# Recognizing a helix-and-loop surface on CutA

The site on the bacterial divalent-cation tolerance protein CutA poses a problem of mixed chemistry. Its helices present charged side chains, while a stretch near the C-terminus interleaves hydrophobic residues with serines and exposed backbone. A binder must cover the nonpolar groups without stranding the polar ones.

The target sequence: MPYVIILVTTSSKEEAEKIGETIVKEKLAASANIIPSIRSFFFWKTKFYDINEALVIFNTRAELWERVKTRITALHSYELPEIIALPIIAGSDKFFNWIEENTLSPSSVSFIPRDKKETGEDRG

The starting design, an 81-residue minibinder: GEIEEEMVEQVKEVVDEVLEVDEEEEALIERMAEDFRNNWPKIAAEASGGGEPTDADYQKIAEDLLFELVDEVGRLRDKRQ

Predicted structure:
Amino acid sequence: MPYVIILVTTSSKEEAEKIGETIVKEKLAASANIIPSIRSFFFWKTKFYDINEALVIFNTRAELWERVKTRITALHSYELPEIIALPIIAGSDKFFNWIEENTLSPSSVSFIPRDKKETGEDRG
Amino acid sequence: GEIEEEMVEQVKEVVDEVLEVDEEEEALIERMAEDFRNNWPKIAAEASGGGEPTDADYQKIAEDLLFELVDEVGRLRDKRQ
């Protein structure tokens, strides 16, 4: 099962905390680590910016990437938020098991129809 | 009839276990479950490509429903903030 970290840059520590808490509580990531102050340099709409921001680092299943991206986009204040995924190429088995235990997965539901074969019984 | 009802029951049980849903959220889940049941023939046909769904097709449908319910509960919670 591949795993990723997801990096999210936010306008403030408070935004990072809101996004981090929401994603973890909804079981879309196992953890959110917050770096409350980063210094960012970038161009946006032709202007150069030198500002303080915050960074959230999520640990989760790679298969949740699209759902996490969509959910964070809905929560994020920026018009074009930085939301990127990086593969975790190695980690301890115990840590990966912990990620799986604390996130939604296809295995959270295991459905096999119980009575799909036809019968001749009158159900009247 | 029976397959989509059983699937909804099992998926809702997982949502309740994973999230602690309140009355408003449960009402949302019930509306989505009703829509799912009403559209079951189309959903099943699309998943299978028109034939009898395999066990893998049923599993995929159940997984998609699970994540749709979680996503919509999350969106409802976001609007209440």
């Amino acid at each position: 099962m591949p795993y990723v970290i997801i990096l999210v840059t936010t306008s403030s520590k408070e935004e990072a905390e809101k996004i981090g808490e929401t994603i973890v509580k909804e079981k879309l990531a196992a953890s959110a680590n917050i770096i409350p102050s980063i210094r960012s340099f970038f161009f946006w709409k032709t202007k150069f910016y030198d500002i303080n921001e915050a960074l959230v680092i999520f640990n989760t299943r790679a298969e949740l990437w699209e759902r996490v991206k969509t959910r964070i986009t809905a929560l994020h204040s920026y018009e074009l938020p930085e939301i990127i995924a990086l593969p975790i190429i190695a980690g301890s088995d115990k840590f990966f098991n912990w990620i799986e235990e604390n996130t939604l997965s296809p295995s959270s539901v295991s459905f096999i129809p119980r009575d799909k074969k036809e019968t001749g019984e009158d159900r009247g | 009839g029976e397959i989509e009802e059983e699937m909804v029951e099992q998926v809702k049980e997982v949502v309740d276990e994973v999230l602690e849903v309140d009355e408003e959220e449960e009402a949302l889940i019930e509306r989505m479950a009703e829509d799912f049941r009403n559209n079951w023939p189309k959903i099943a046909a699309e998943a299978s490509g028109g034939g009898e769904p395999t066990d893998a097709d049923y599993q995929k449908i159940a997984e998609d429903l699970l994540f749709e319910l979680v996503d919509e509960v999350g969106r409802l919670r976001d609007k209440r903030q």

All structures and effects on binding here are model predictions, untested by any assay. The binder meets the target mainly through its first and third helices. Each trial alters the best design so far, called the parent, and every residue changed belongs to the binder.

## The third helix and its neighbours

Trial 1 changes isoleucine 3 to glutamate, valine 14 to isoleucine and phenylalanine 67 to aspartate. Ile3 lies against the target's Phe111 and Pro113, Val14 against its Ser108, and Phe67 among its Leu64, Arg67, Leu104 and Ser105. The variant comes out behind in the prediction. The model cannot place it reliably, perhaps because two nonpolar contacts now carry charges that are costly to bury.

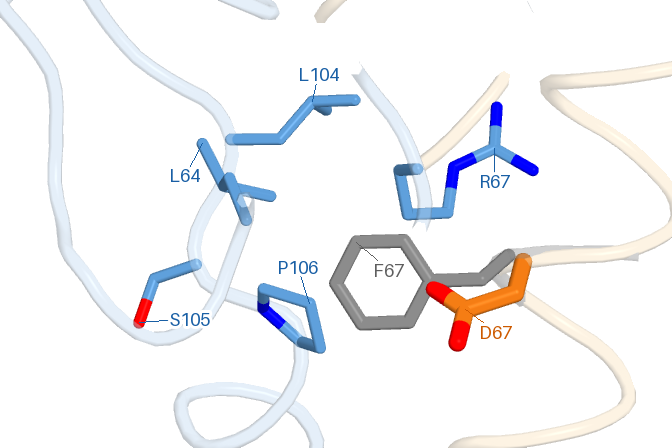
Phenylalanine 67 to aspartate near target Leu64, Arg67 and Leu104, with the old side chain gray, the new one orange and the target's residues blue. These views use one predicted model apiece and draw its polar contacts as dashes; the description keeps to bonds found in a majority of the models.

Trial 2 changes glutamate 6 to isoleucine, glutamate 63 to aspartate and leucine 66 to aspartate. Glu6 touches target Phe111 and holds target Arg114 by a salt bridge and a backbone hydrogen bond. Glu63 and Leu66 meet the target's Pro106 and Val109, respectively. The set is predicted to be harmful, and the binding geometry becomes uncertain. Losing an ion pair and putting a carboxylate beside a valine are both plausible causes.

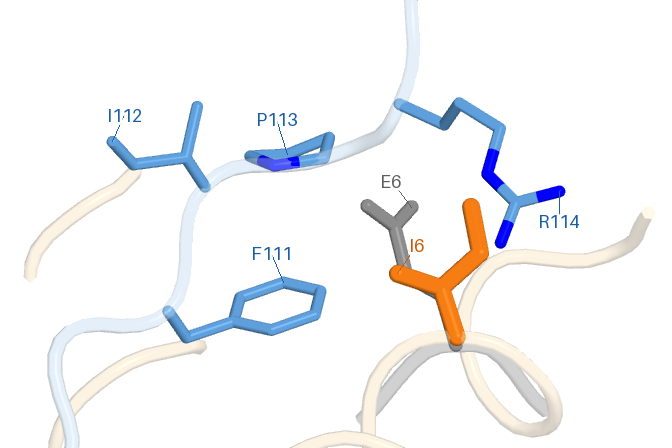
Glutamate 6 to isoleucine, with target Phe111, Pro113 and Arg114.

Trial 3 changes glutamate 68 to tyrosine and glycine 74 to tyrosine, both in the third helix. Glu68 has no lasting contact, while the backbone of Gly74 hydrogen-bonds to target Arg71. This design is predicted to bind much more tightly and becomes the parent. Tyr74 rests on the target's Glu26 and Leu28 and hydrogen-bonds to the Glu26 backbone, whereas Tyr68 makes no regular contact. The new ring at 74 is the likelier contributor, although the changes are not tested apart.

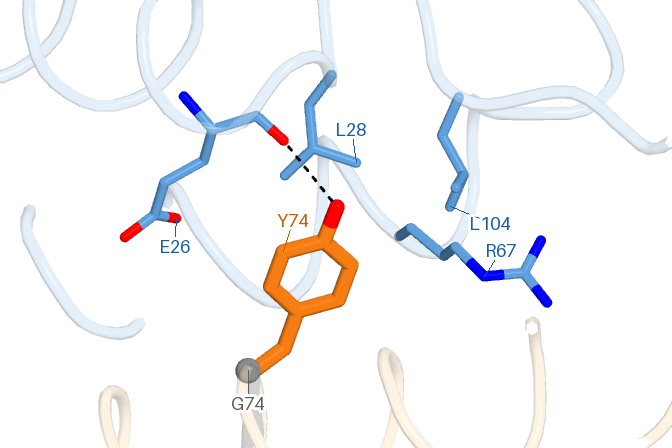
Glycine 74 to tyrosine near target Glu26 and Leu28, with the old binder laid onto the new pose.

## Along the target's C-terminal stretch

Trial 4 changes proline 53 to serine, glutamine 59 to methionine and leucine 66 to tyrosine. Pro53, in a loop, grazes target Lys116. Gln59 hydrogen-bonds to the backbone of target Val109 and Phe111, and Leu66 contacts target Leu104 and Val109. The prediction puts the variant far behind, with no dependable placement. Methionine cannot replace the amide's hydrogen bonds, and tyrosine may crowd the leucine's space.

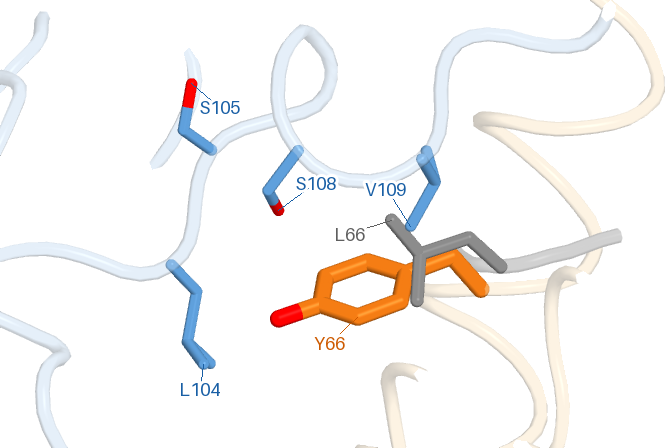
Leucine 66 to tyrosine, with target Leu104, Ser108 and Val109.

Trial 5 changes glutamate 6 to valine, threonine 54 to leucine and arginine 77 to asparagine. Glu6 sits against the target's Phe111 and Arg114, Thr54 has no regular partner, and Arg77 forms a salt bridge with target Glu26. Binding is predicted to be much weaker, and the complex is poorly defined. Removing a complementary charge at each end of the interface may be responsible.

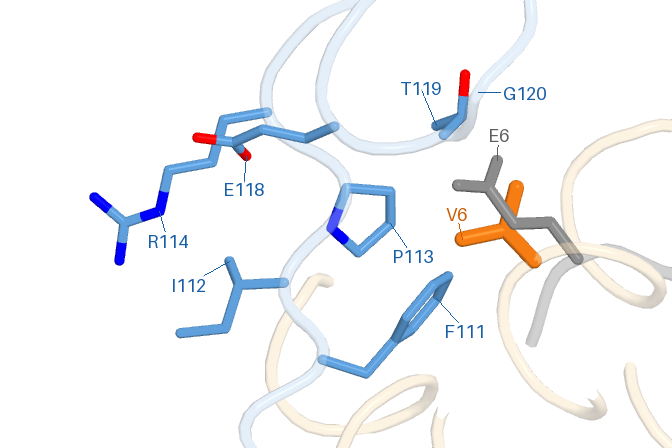
Glutamate 6 to valine, with target Phe111, Pro113 and Arg114.

Trial 6 changes glutamate 6 to histidine, aspartate 55 to asparagine and tyrosine 58 to tryptophan. Glu6 has the same neighbours as before, Asp55 makes no consistent contact, and Tyr58 covers target Phe111 and Pro113. Together these are predicted to be very harmful, leaving the binder without a clear position. The acid beside target Arg114 is again missing, and tryptophan may be too bulky.

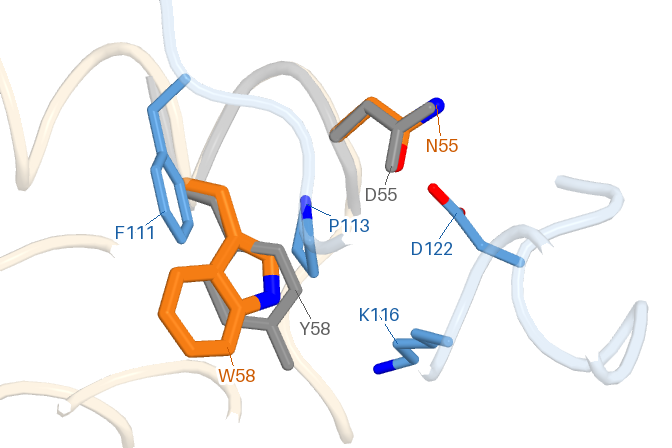
Tyrosine 58 to tryptophan and aspartate 55 to asparagine near target Phe111, Pro113 and Lys116, with the variant laid onto the parent's pose.

Trial 7 changes leucine 19 to asparagine, tyrosine 58 to glutamate and glutamine 59 to tryptophan. Leu19, in a loop, touches target Glu26, while Tyr58 and Gln59 engage the ring and backbone of target Phe111, respectively. The variant comes out far behind in the prediction. No trustworthy arrangement emerges, possibly because a charge replaces nonpolar cover just as the neighbouring amide disappears.

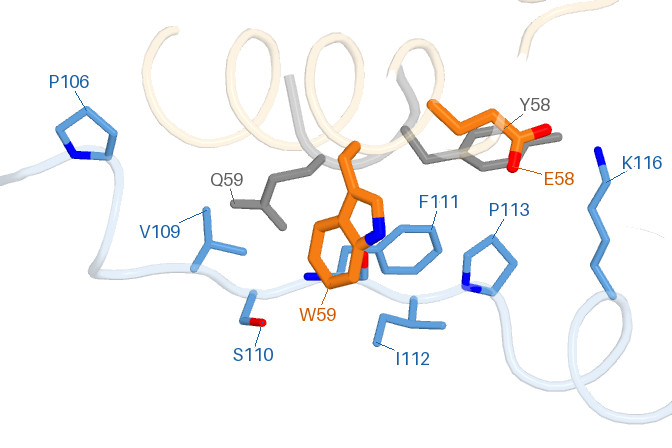
Glutamine 59 to tryptophan and tyrosine 58 to glutamate near target Val109, Phe111 and Pro113, with the variant laid onto the parent's pose.

## Where the two binder helices meet the target

Trial 8 changes methionine 7 to isoleucine and glutamine 10 to tyrosine. Both original residues sit in the first helix and touch target Phe111. The pair is predicted to bind much more weakly. The model finds no settled orientation, and the contacts do not explain why.

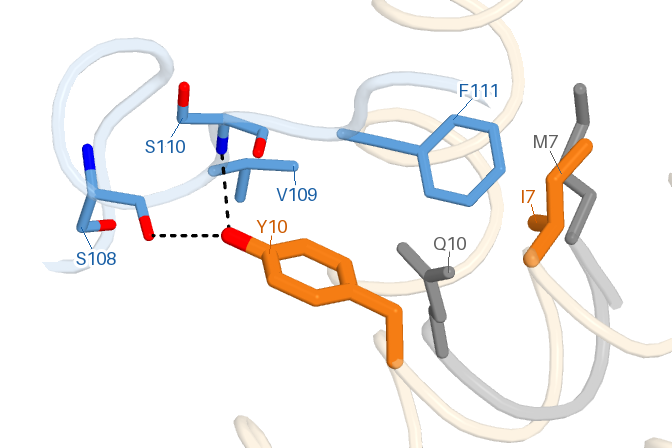
Glutamine 10 to tyrosine and methionine 7 to isoleucine, with target Ser108, Ser110 and Phe111.

Trial 9 repeats methionine 7 to isoleucine and glutamine 10 to tyrosine, and adds valine 70 to phenylalanine. Val70, in the third helix, contacts target Leu104. The combination comes out ahead in the prediction and is the new parent.

The binder shifts. Ile7 stays on target Phe111, and Phe70 lies against target Glu26. Tyr10 spans the target's Ser108, Ser110 and Phe111 and hydrogen-bonds to its Arg67 and the backbone of its Ser108. The unchanged Glu17 now reaches target Leu104 and Ser105, while Val14 and Gln59 lose target Val109. Only Phe70 distinguishes this design from trial 8, so it makes the difference in this background, perhaps by favoring an orientation that accommodates Tyr10.

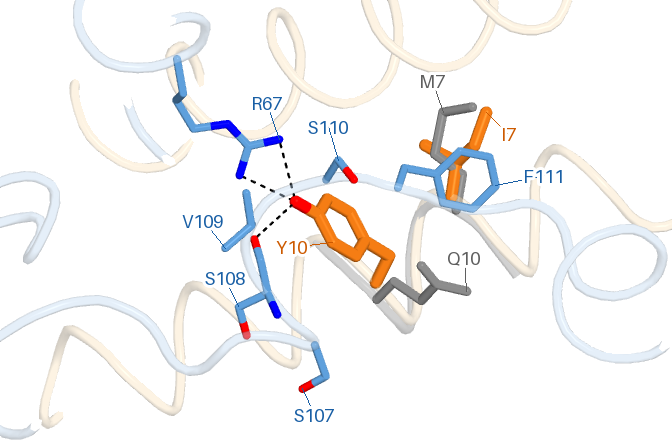
Glutamine 10 to tyrosine and methionine 7 to isoleucine near target Arg67, Ser108 and Phe111, with the old binder laid onto the new pose.

## The arginines and the helical face

Trial 10 changes isoleucine 3 to valine, glutamate 6 to aspartate and glutamate 63 to arginine. Ile3 contacts target Phe111 and Pro113, while Glu6 and Glu63 form salt bridges with the target's Arg114 and Arg67, respectively. The changes are predicted to be strongly harmful, and the placement turns unreliable. The shorter side chains may fall short of their partners, and Arg63 would face a like charge.

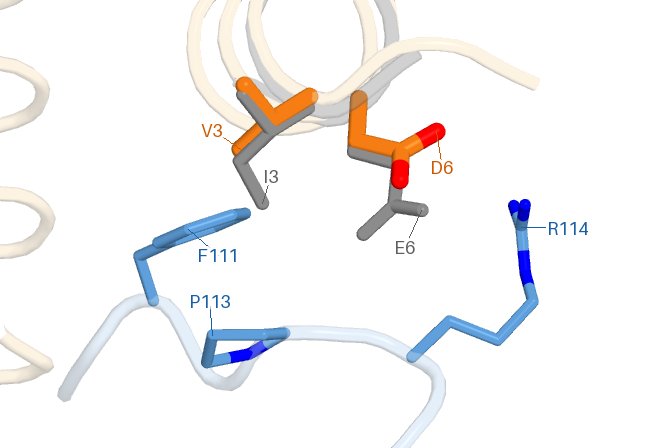
Glutamate 6 to aspartate and isoleucine 3 to valine near target Phe111, Pro113 and Arg114, with the variant laid onto the parent's pose.

Trial 11 changes aspartate 55 to arginine, tyrosine 58 to leucine and phenylalanine 67 to methionine. Asp55 pairs with target Lys116, Tyr58 touches target Phe111, and Phe67 lies along the target's Arg67, Thr70 and Arg71. This set is predicted to be helpful and is carried forward. Arg55 gives up the salt bridge and only brushes target Pro113. Leu58 contacts both Phe111 and Pro113 of the target, and Met67 settles against its Thr70, Arg71 and Ala74. The two aliphatic side chains may fit the shifted interface better than rings, but no single change can be credited.

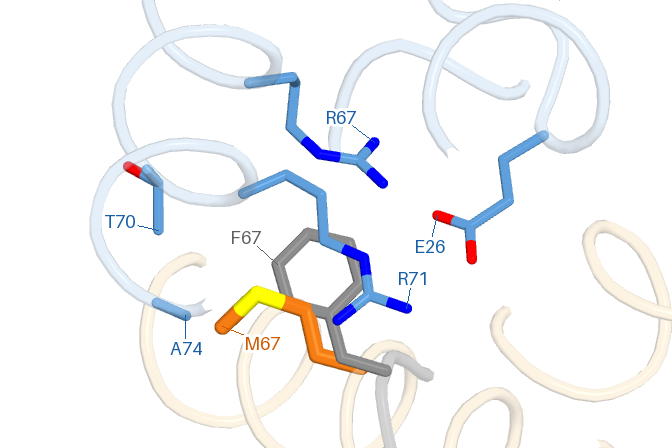
Phenylalanine 67 to methionine, with target Arg67, Thr70, Arg71 and Ala74.

## The first helix and the serine-rich segment

Trial 12 changes valine 8 to isoleucine and tyrosine 10 to methionine. Val8 has no persistent target contact, whereas Tyr10 hydrogen-bonds to target Arg67 and the target Ser108 backbone. Predicted binding is much weaker, with no well-defined complex. Losing the ring and its hydroxyl is the likelier cause.

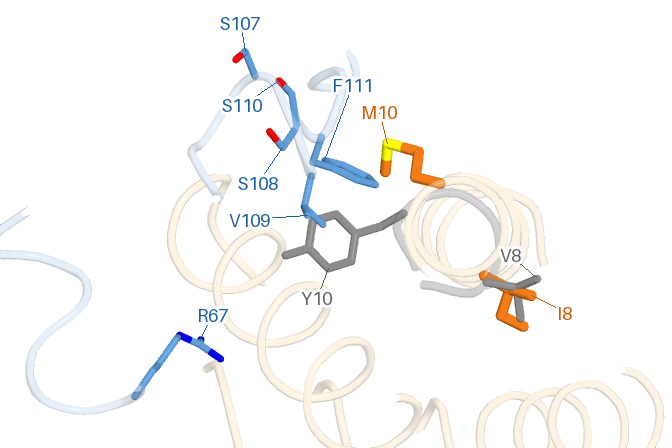
Tyrosine 10 to methionine and valine 8 to isoleucine, with target Arg67, Ser108 and Phe111.

Trial 13 changes isoleucine 7 to tryptophan and aspartate 71 to glutamine. Ile7 rests against target Phe111, and Asp71 forms a salt bridge with target Arg71. In the prediction this pair falls far behind, and the binder's position is unresolved. Crowding by the indole, loss of the ion pair, or both could account for it.

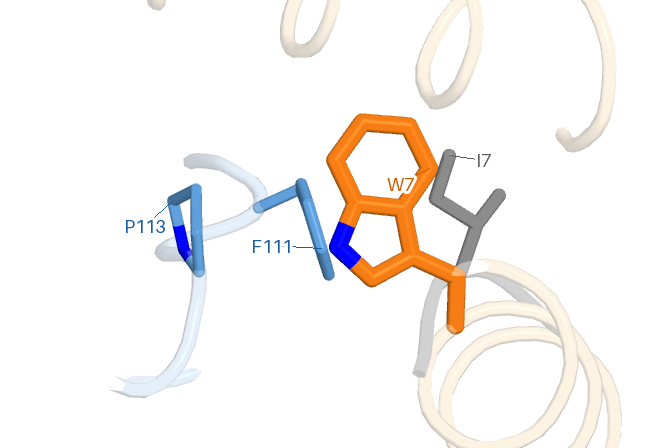
Isoleucine 7 to tryptophan near target Phe111 and Pro113, with the variant laid onto the parent's pose.

Trial 14 changes tyrosine 10 to arginine and valine 18 to alanine. Tyr10 links the target's Arg67 and Ser108, and Val18 touches its Glu26 and Lys27. The variant is predicted to bind more weakly. Arg10 contacts target Phe111 and hydrogen-bonds to the target Ser110 backbone, while Ala18 keeps only target Lys27. The binder moves, regaining target Val109 but pulling Glu17 away from target Leu104 and Ser105. This suggests that Tyr10 helps hold the parent's orientation.

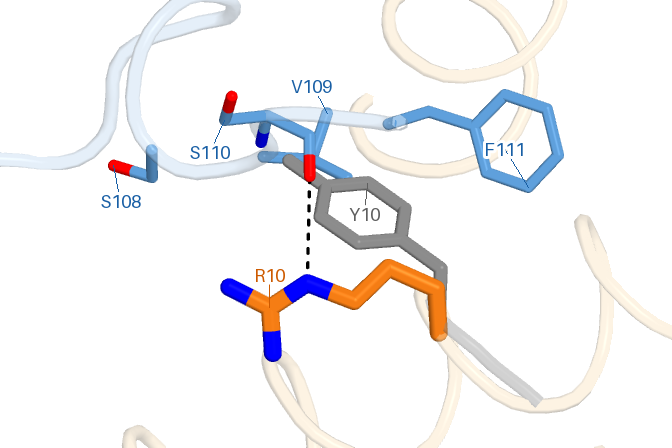
Tyrosine 10 to arginine near target Ser108, Ser110 and Phe111, with the old binder laid onto the new pose.

Trial 15 restores three starting residues: tyrosine 10 to glutamine, leucine 58 to tyrosine and phenylalanine 70 to valine. In the parent, Tyr10 lies along the serine-rich segment, Leu58 covers target Phe111 and Pro113, and Phe70 meets target Glu26. The reversal is predicted to be harmful. Gln10 touches target Phe111 and hydrogen-bonds to the target Ile112 backbone, Tyr58 keeps only Phe111, and Val70 returns to target Leu104. The binder moves much as in trial 14, consistent with Tyr10 and Phe70 acting together.

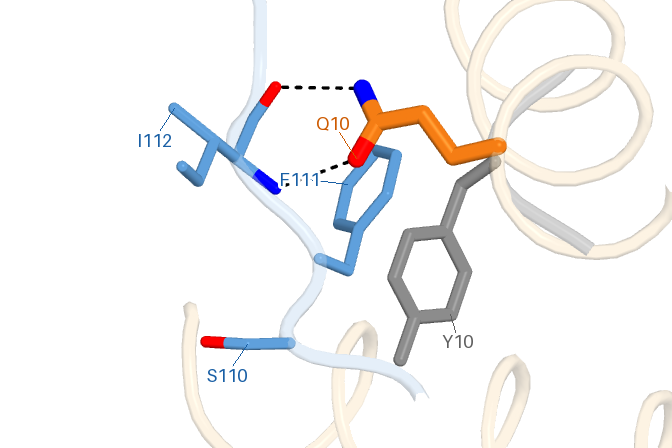
Tyrosine 10 to glutamine near target Ser110, Phe111 and Ile112, with the old binder laid onto the new pose.

Trial 16 changes tyrosine 10 to arginine, glutamate 17 to lysine and leucine 66 to histidine. Tyr10 has the partners already described, Glu17 touches target Leu104 and hydrogen-bonds to target Ser105 and Ser108, and Leu66 only skims target Arg67. Much weaker binding is predicted, with no credible placement. Since Arg10 still allows a defined complex in trial 14, the changes at 17 or 66 probably add to the damage.

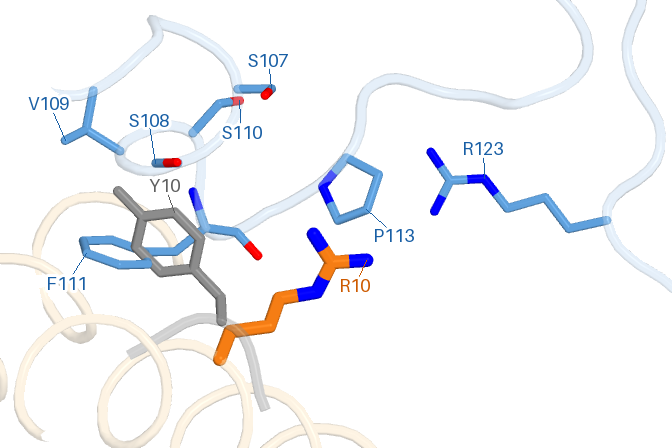
Tyrosine 10 to arginine, with target Ser108, Ser110 and Phe111.

## The whole interface

The best design is that of trial 11, which also carries the changes from trials 3 and 9. It comes out far ahead of the start in the prediction, and its interface is modelled with confidence.

Its sequence: GEIEEEIVEYVKEVVDEVLEVDEEEEALIERMAEDFRNNWPKIAAEASGGGEPTRADLQKIAEDLLMYLFDEVYRLRDKRQ

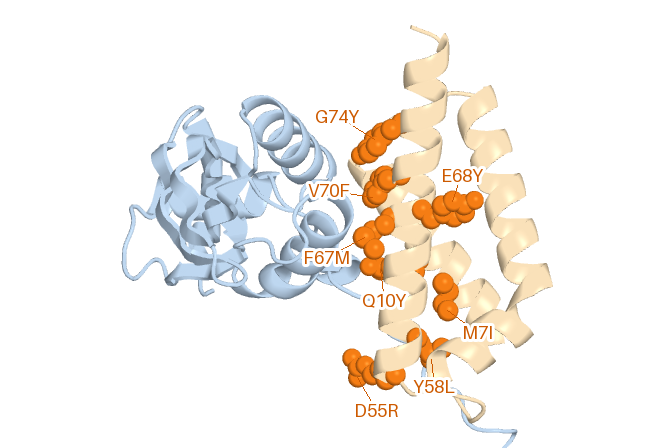
The final complex, with the target pale blue, the binder pale orange and the side chains that differ from the start as orange spheres.

The predictions favor a binder that surrounds target Phe111 with modestly sized nonpolar side chains, here Ile3, Ile7, Leu58 and Ala62, while Gln59 hydrogen-bonds to its backbone. Along the target's serines they favor Tyr10, which offers both a ring and a hydroxyl, and Glu17 as a hydrogen-bond acceptor. Tyr10 is favored only in company with Phe70, which joins Tyr74 in laying aromatic surface against target Glu26. Flexible, nonpolar Met67 suits the adjoining target helix.

The target's arginines call for acids: Glu6 and Glu9 for Arg114, Glu63 for Arg67 and Asp71 for Arg71. Because the changes come in groups, these preferences are inferred. The predictions disfavor designs that remove or reverse the charges at 6, 63 or 71, put carboxylates on nonpolar contacts, crowd target Phe111 with tryptophan, or replace Tyr10 once Phe70 is in place.